A tyrosine in a loop of TonB lies between a β-strand and the aliphatic side chains of a helix, on the surface where this nanobody is modelled to dock. Every structure and outcome described here is a computed prediction, plausible but untested by experiment.

Target, TonB from Alteromonadales (possibly a single domain): MQDKLSLFKANAFKSPSRCDSEFTKAQNARYKISAPFQVQYPISALRDKKEGFVNMEFDLSQDGIPININIIESYPERMFNRESERNLSRARYELKSAGISTNNTCLSVQLNYFLQDKT

Starting nanobody: QVQLQESGGGLVQAGGSLRLSCAASGRIDGFQEMGWYRQAPGKERELVATIDRGGSTKYADSVRGRFTIARDNAKNTVYLQMNSLNPEDTAVYYCNAVILDALGNTIRAYWGQGTQVTVSS

Predicted complex (target, then binder):
Amino acid sequence: MQDKLSLFKANAFKSPSRCDSEFTKAQNARYKISAPFQVQYPISALRDKKEGFVNMEFDLSQDGIPININIIESYPERMFNRESERNLSRARYELKSAGISTNNTCLSVQLNYFLQDKT
Amino acid sequence: QVQLQESGGGLVQAGGSLRLSCAASGRIDGFQEMGWYRQAPGKERELVATIDRGGSTKYADSVRGRFTIARDNAKNTVYLQMNSLNPEDTAVYYCNAVILDALGNTIRAYWGQGTQVTVSS
Repeated sequence: MQDKLSLFKANAFKSPSRCDSEFTKAQNARYKISAPFQVQYPISALRDKKEGFVNMEFDLSQDGIPININIIESYPERMFNRESERNLSRARYELKSAGISTNNTCLSVQLNYFLQDKT
Repeated sequence: QVQLQESGGGLVQAGGSLRLSCAASGRIDGFQEMGWYRQAPGKERELVATIDRGGSTKYADSVRGRFTIARDNAKNTVYLQMNSLNPEDTAVYYCNAVILDALGNTIRAYWGQGTQVTVSS
């Protein structure tokens, strides 16, 4: 059975990345989500039984709040974009190791939106 | 694996009240939101009310002030108290739950099978 996400990515809409991919990989390894993550499924997508994903780049504020969020990849186009930005803005991040961050730029996250699986 | 079971639907006269219940079976780690949608014959499914994990609620304009959504966290159950019902509220009411996976990157939505509400004049 082909992976749903692979199918979505084959048809994804892409936008320019502003971050170096190796730097972002390193940054993603330094941080973790520090608070319960509140998310919502877009109402129109629920109504229309749509699935998809949104891949985003972002920076962190001094308080670990995602800021300067830009979408680099999505499927379907626009459908999950606004809600994904809102969902990410509710997250809080902190360093995995004790200390003070000296660079809070260029993290990334992909949010996937699925309906109940077929069994 | 999550399943949703609605109950409490039925026939009621205009001006009456009903209370819908939706019980989630299985362990609901990562619960984010539950709510109610409705669909009348020949119409699109529409939002009625939602309640998130923090207790914040949203209502469709057509039901504001008449319907109240509440959640019992111990029982993983959401309720919809429907007062001052009118015939335009006649529909199949569907429970919905939104759950975030353990990895924190997959948002999954679940639907119940629906319960009929019929409001007679």

Numbering is sequential along each chain, not by an antibody scheme. The tyrosine is target Y41, and binder V98 and A109 rest against it. In the binder's CDR3, N105, I107 and A109 pair backbone to backbone with the target strand at N112, F114 and Q116. Binder L100 covers target F37 and V39, CDR1 meets target V39 and Q40, and the framework reaches target I43, L46 and R47. This design is the first incumbent, the best so far, and each candidate is built from the incumbent of the moment.

## Candidate 1: CDR2 and CDR3 side chains

Per the model, binding after R53L/L100M/T106L/R108G falls far below the incumbent's. The edits replace the binder side chains that meet target P36, F37, V39, N112 and F114, and leucine cannot reproduce a threonine hydroxyl's hydrogen bonding. The candidate cannot be placed reliably, so its new contacts are unknown.

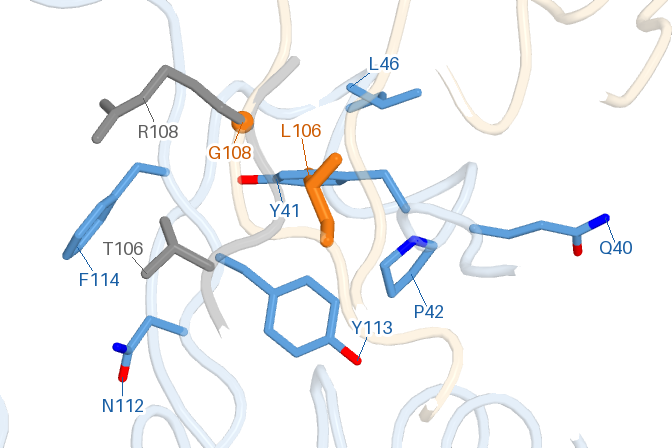
T106L and R108G are laid onto the earlier pose near target N112 and F114, with old side chains gray, new ones orange and target residues blue. Throughout, dashed lines are the polar contacts of just the one model drawn; the description keeps to bonds found in a majority of the models.

## Candidate 2: glycines in the pairing strand

The model suggests that G54T/N96S/N105G/I107G leaves affinity much lower than before. Glycine removes the side chain with which binder I107 covers target V39 and Y113, and a more flexible strand may pay more to pair with target N112 and F114. No dependable pose emerges to support that inference.

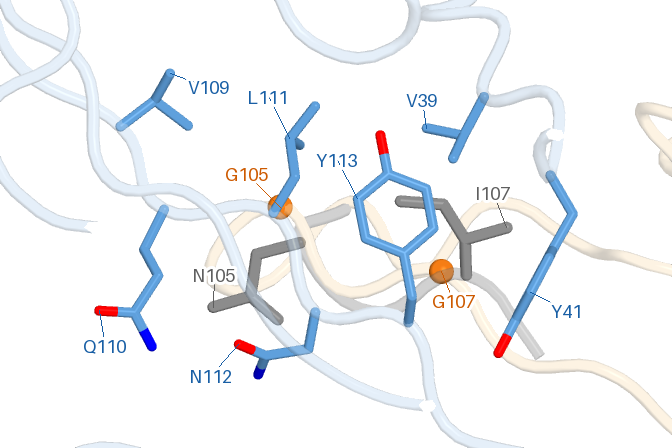
I107G and N105G are shown with target V39, N112 and Y113.

## Candidate 3: prolines at 54 and 106

With G54P/T106P/I107V/R108Q, the binder likely ranks far below the incumbent. Proline lacks the hydroxyl of binder T106, a hydrogen-bond partner of target N112, and generally fits poorly in a β-strand. Disturbed pairing is plausible, but the docking is again too uncertain to interpret.

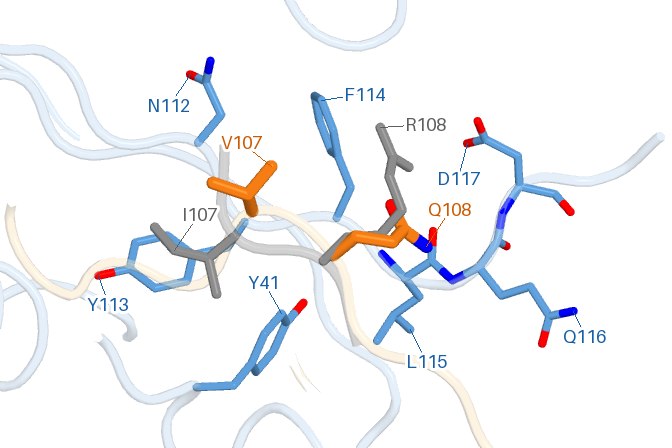
I107V and R108Q are laid onto the earlier pose beside target Y113, F114 and Q116.

## Candidate 4: the start of CDR3

As long as V98I/I99T is included, the binder is expected to outbind the incumbent. Binder V98 rests on target Y41; isoleucine, one carbon larger, keeps that contact and also reaches target L46, although binder Y37 loses its hold there. Position 99 has no steady contact before or after, so fuller nonpolar packing at 98 is the likelier explanation, though neither edit is tested alone. Both are carried forward.

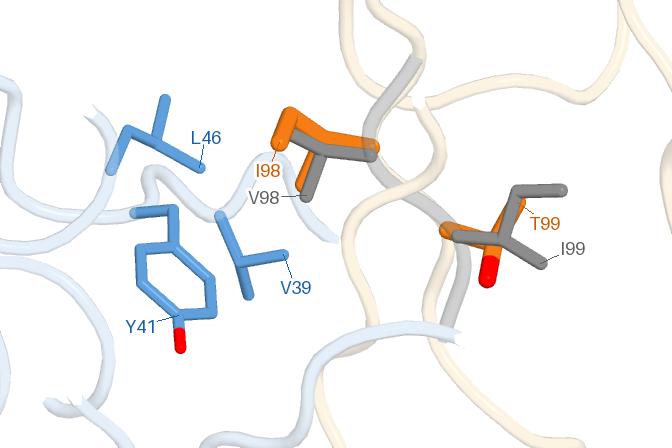
V98I and I99T are shown with target V39, Y41 and L46.

## Candidate 5: positions 96 and 104

After N96A/G104L, modelled binding moves down relative to the new incumbent. Alanine gives up a faint contact with target L46, while binder L104 gains a backbone hydrogen bond to target N112 where glycine only grazes target I33, F37 and L111. These contacts do not explain the decline.

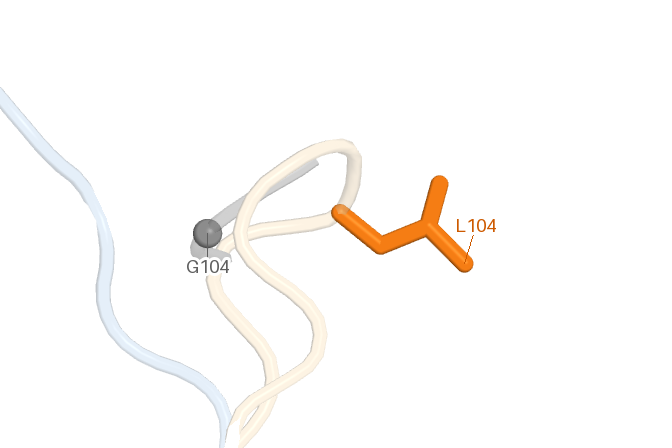
G104L is shown with the old binder laid onto the new pose and no target residue near enough to draw.

## Candidate 6: CDR1 and the CDR3 tip

The model suggests that Q32N/E33T/A102P/L103D raises affinity. Binder E33 hydrogen-bonds only to target Q40, whereas T33 bonds to target Q38, Q40 and the backbone of V39. A compact hydroxyl that both donates and accepts plausibly suits this amide-rich loop.

Meanwhile binder N32 retreats from target Q38 and V39, P102 and D103 merely brush target I33, R53 gains a backbone hydrogen bond to target Q38, and R108 moves from target F114 to Q116. Credit belongs to the set, and all four edits enter the incumbent.

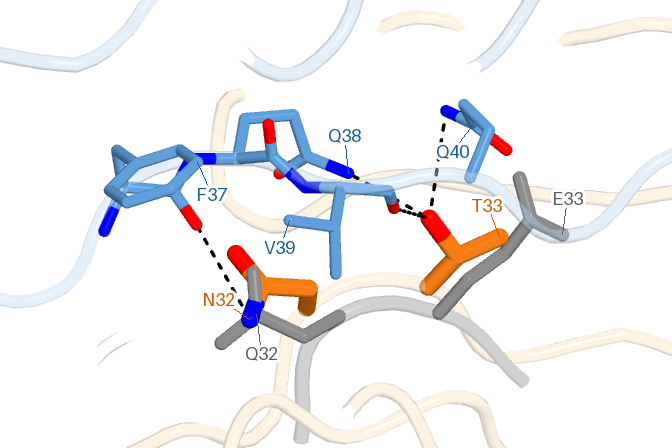
Q32N and E33T are shown along target F37, Q38, V39 and Q40.

## Candidate 7: arginine in the strand

With N32L/I107R, the binder likely ranks far beneath the incumbent. Binder R107 retains the strand pairing and the contacts with target V39 and Y113, but brings a charge to a largely nonpolar spot, probably at a cost in desolvation. Binder L32 settles on target V39, while T33 loses its bonds to target Q38 and Q40.

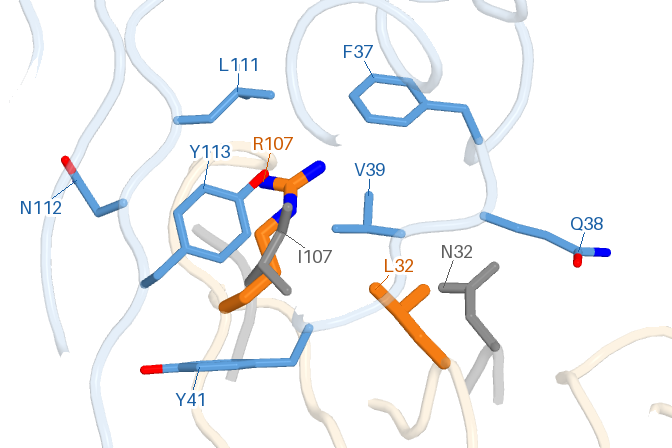
I107R and N32L are shown with target Q38, V39 and Y113.

## Candidate 8: the aliphatic cluster

Carrying R53M/I98N/L100M/I107M, the binder is predicted to underperform the incumbent by a wide margin. The pose shifts: binder N98 no longer lies against target Y41 and L46, M100 leaves target F37 and V39, M107 only skims target N112, and M53 loses target Q38. Replacing the branched nonpolar side chains together probably undoes their shared fit.

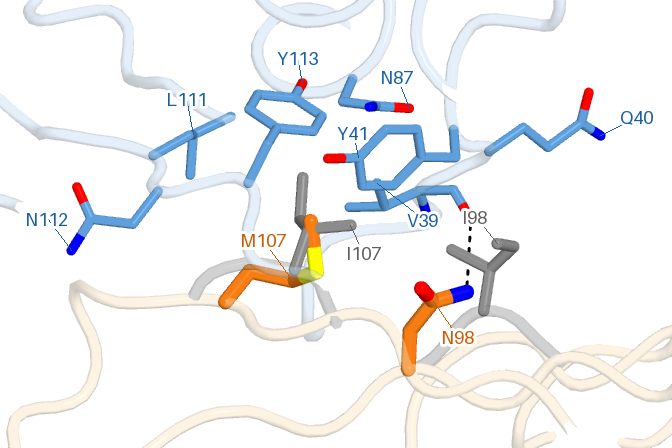
I107M and I98N are shown with target V39, Y41, N112 and Y113.

## Candidate 9: an aromatic ring at 107

Per the model, binding after N32L/T99K/L100V/I107F drops steeply. Binder F107 keeps the isoleucine's contacts and adds target F37 and L111, but the shorter V100 loses target F37 and V39, and binder T33 loses target Q38 and Q40. Broader contact at one position apparently fails to repay losses elsewhere.

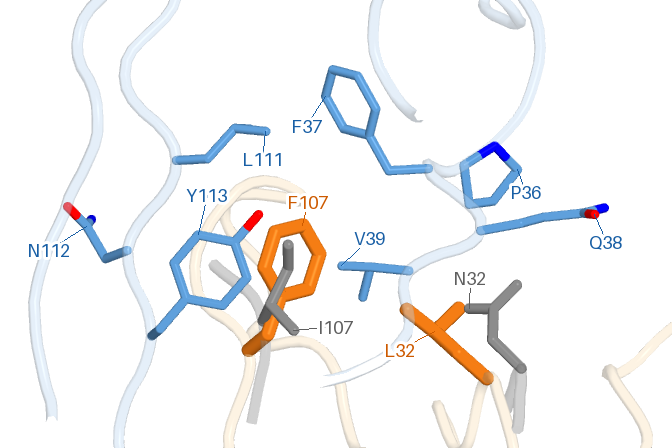
I107F and N32L are shown with target F37, V39, L111 and Y113.

## Candidate 10: basic residues at 53 and 100

The model suggests that R53K/L100R leaves affinity lower than before. Lysine reduces the backbone hydrogen bond with target Q38 to a glancing contact. Binder R100 still lies on target F37 and V39, presumably through its methylenes, but its charge may suit them less well than leucine does.

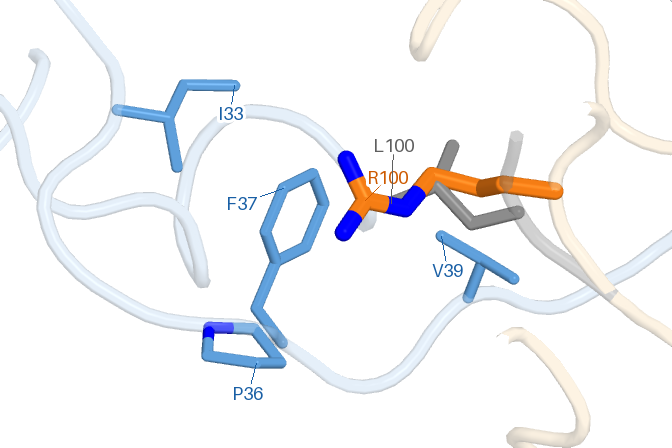
L100R is shown with target P36, F37 and V39.

## Candidate 11: positions 96 and 109

With N96F/A109N, the binder likely falls far behind the incumbent. Binder F96 finds no steady partner. Binder N109 preserves the pairing and extends from target Y41 to L46, while binder I98 loses target L46 and T33 loses its bond to target Q40. A polar amide may be a poor substitute for isoleucine against that leucine.

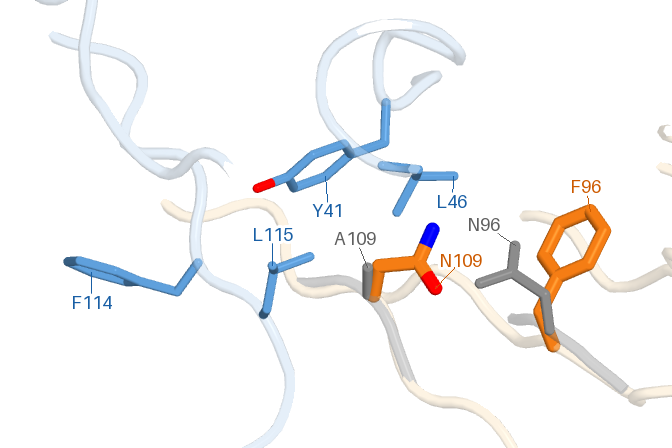
A109N and N96F are shown with target Y41, L46 and L115.

## Candidate 12: tryptophans and strand substitutions

As long as G30W/G104W/I107V/A109L is included, the binder is expected to trail the incumbent. Binder W30 makes no steady contact, W104 lies on target I33 and P36, and V107 keeps the isoleucine's partners. Binder L109 adds target L46 and L115, yet I98 loses target L46 and T33 its bond to target Q40. The added bulk seems to displace existing contacts.

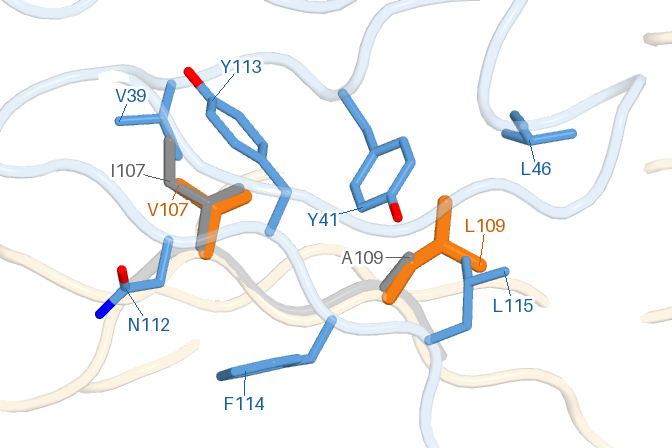
I107V and A109L are shown with target V39, Y41, L46 and L115.

## Candidate 13: positions 106 and 109

After T106Q/A109W, computed binding moves sharply downward. The pose shifts, and binder W109 spreads over target V39, Q40 and Y41 without the alanine's backbone bonds to target F114 and Q116. Binder Q106 loses the threonine's bond to target N112. The indole is probably too large to fit while the strands stay paired.

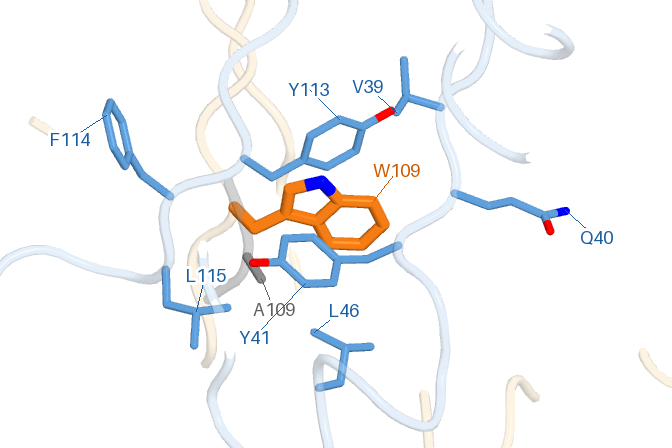
A109W is shown with target V39, Q40, Y41 and F114.

## Candidate 14: positions 53 and 102

The model suggests that R53Q/P102M lowers affinity. Glutamine keeps the backbone bond to target Q38, and methionine gives up only a marginal contact with target I33. Binder T33 loses its bond to target Q38, and R108 returns from target Q116 to F114, so the cost may be indirect.

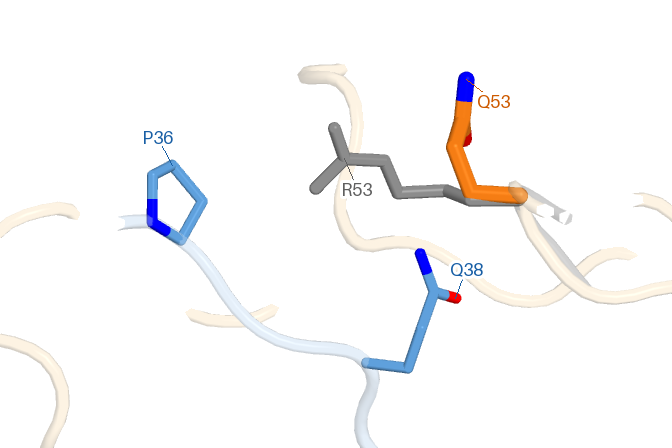
R53Q is shown with target P36 and Q38.

## Candidate 15: an acid at 100

With L100E/G104L, the binder likely ranks far below the incumbent. Binder E100 scarcely reaches target F37 and V39, as expected of a carboxylate facing hydrocarbon. Binder L104 gains packing on target I33, F37 and L111, but the hydrogen bonds from binder T33 to target Q40 and from binder R53 to target Q38 disappear.

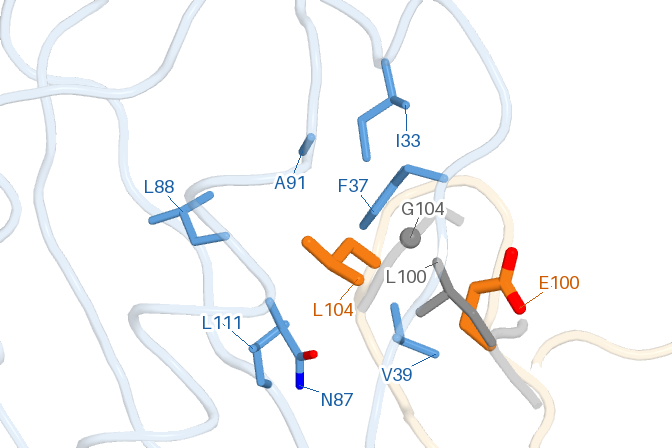
G104L and L100E are shown with target I33, F37, V39 and L111.

## Candidate 16: threonine at 100, phenylalanine at 104

Carrying L100T/G104F, the binder is predicted to underperform the incumbent severely. Binder T100 holds target V39 but not F37, which binder F104 now covers along with target I33. Binder T33 loses its bonds to target Q38 and Q40, and I98 loses target L46. Covering the patch from 104 appears not to replace leucine at 100.

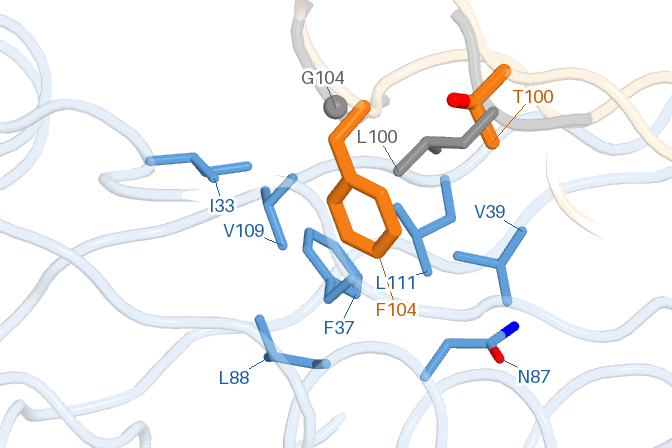
G104F and L100T are shown with target I33, F37 and V39.

## Candidate 17: positions 32 and 109

Per the model, binding after N32R/A109L declines relative to the incumbent. Binder R32 gains packing on target P36 and V39, and L109 again adds target L46 and L115. As in candidate 12, binder I98 loses target L46 and T33 its bond to target Q40, suggesting that positions 98 and 109 compete for space.

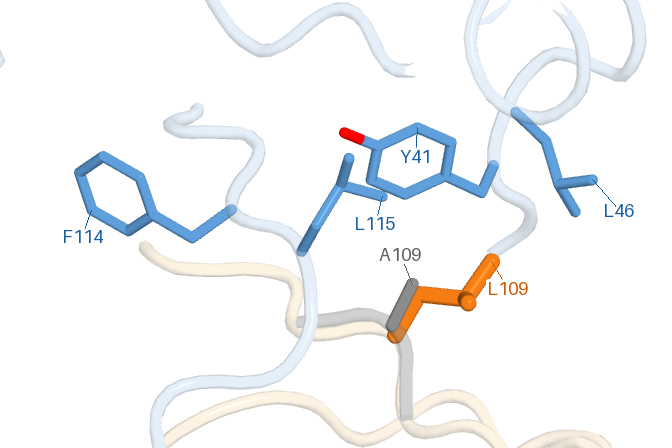
A109L is shown with target Y41, L46, F114 and L115.

## What the site asks of a binder

The best design overall is candidate 6, which carries Q32N/E33T/V98I/I99T/A102P/L103D and is predicted to bind far better than the starting nanobody.

Final sequence: QVQLQESGGGLVQAGGSLRLSCAASGRIDGFNTMGWYRQAPGKERELVATIDRGGSTKYADSVRGRFTIARDNAKNTVYLQMNSLNPEDTAVYYCNAITLDPDGNTIRAYWGQGTQVTVSS

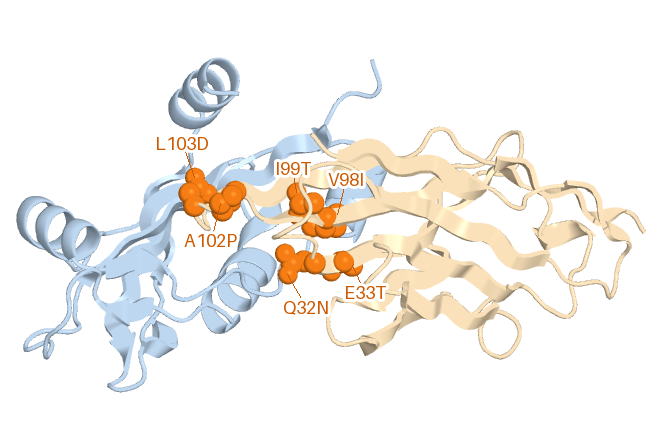
The final complex is shown with the target pale blue, the binder pale orange and the side chains that differ from the start as orange spheres.

Because every candidate combines edits, preferences at single positions remain inferences. The predictions favor a CDR3 strand, binder 105 to 109, paired with target N112, F114 and Q116, with binder T106 adding a hydrogen bond. Beside it they favor branched aliphatic side chains: I98 on target Y41 and L46, L100 on target F37 and V39, and I107 on target V39 and Y113. A small alanine at binder 109 appears to leave room for this packing. At the polar edge, they favor a short hydroxyl side chain at binder 33, bonded to target Q38 and Q40, with binder R53 retained nearby.

They disfavor glycine or proline in the pairing strand, charged or polar replacements in the aliphatic cluster, and larger side chains at binder 104 or 109. On this target, a new contact is not expected to help when it costs the binder its hydrogen bonds at T33 or its packing at I98 and L100.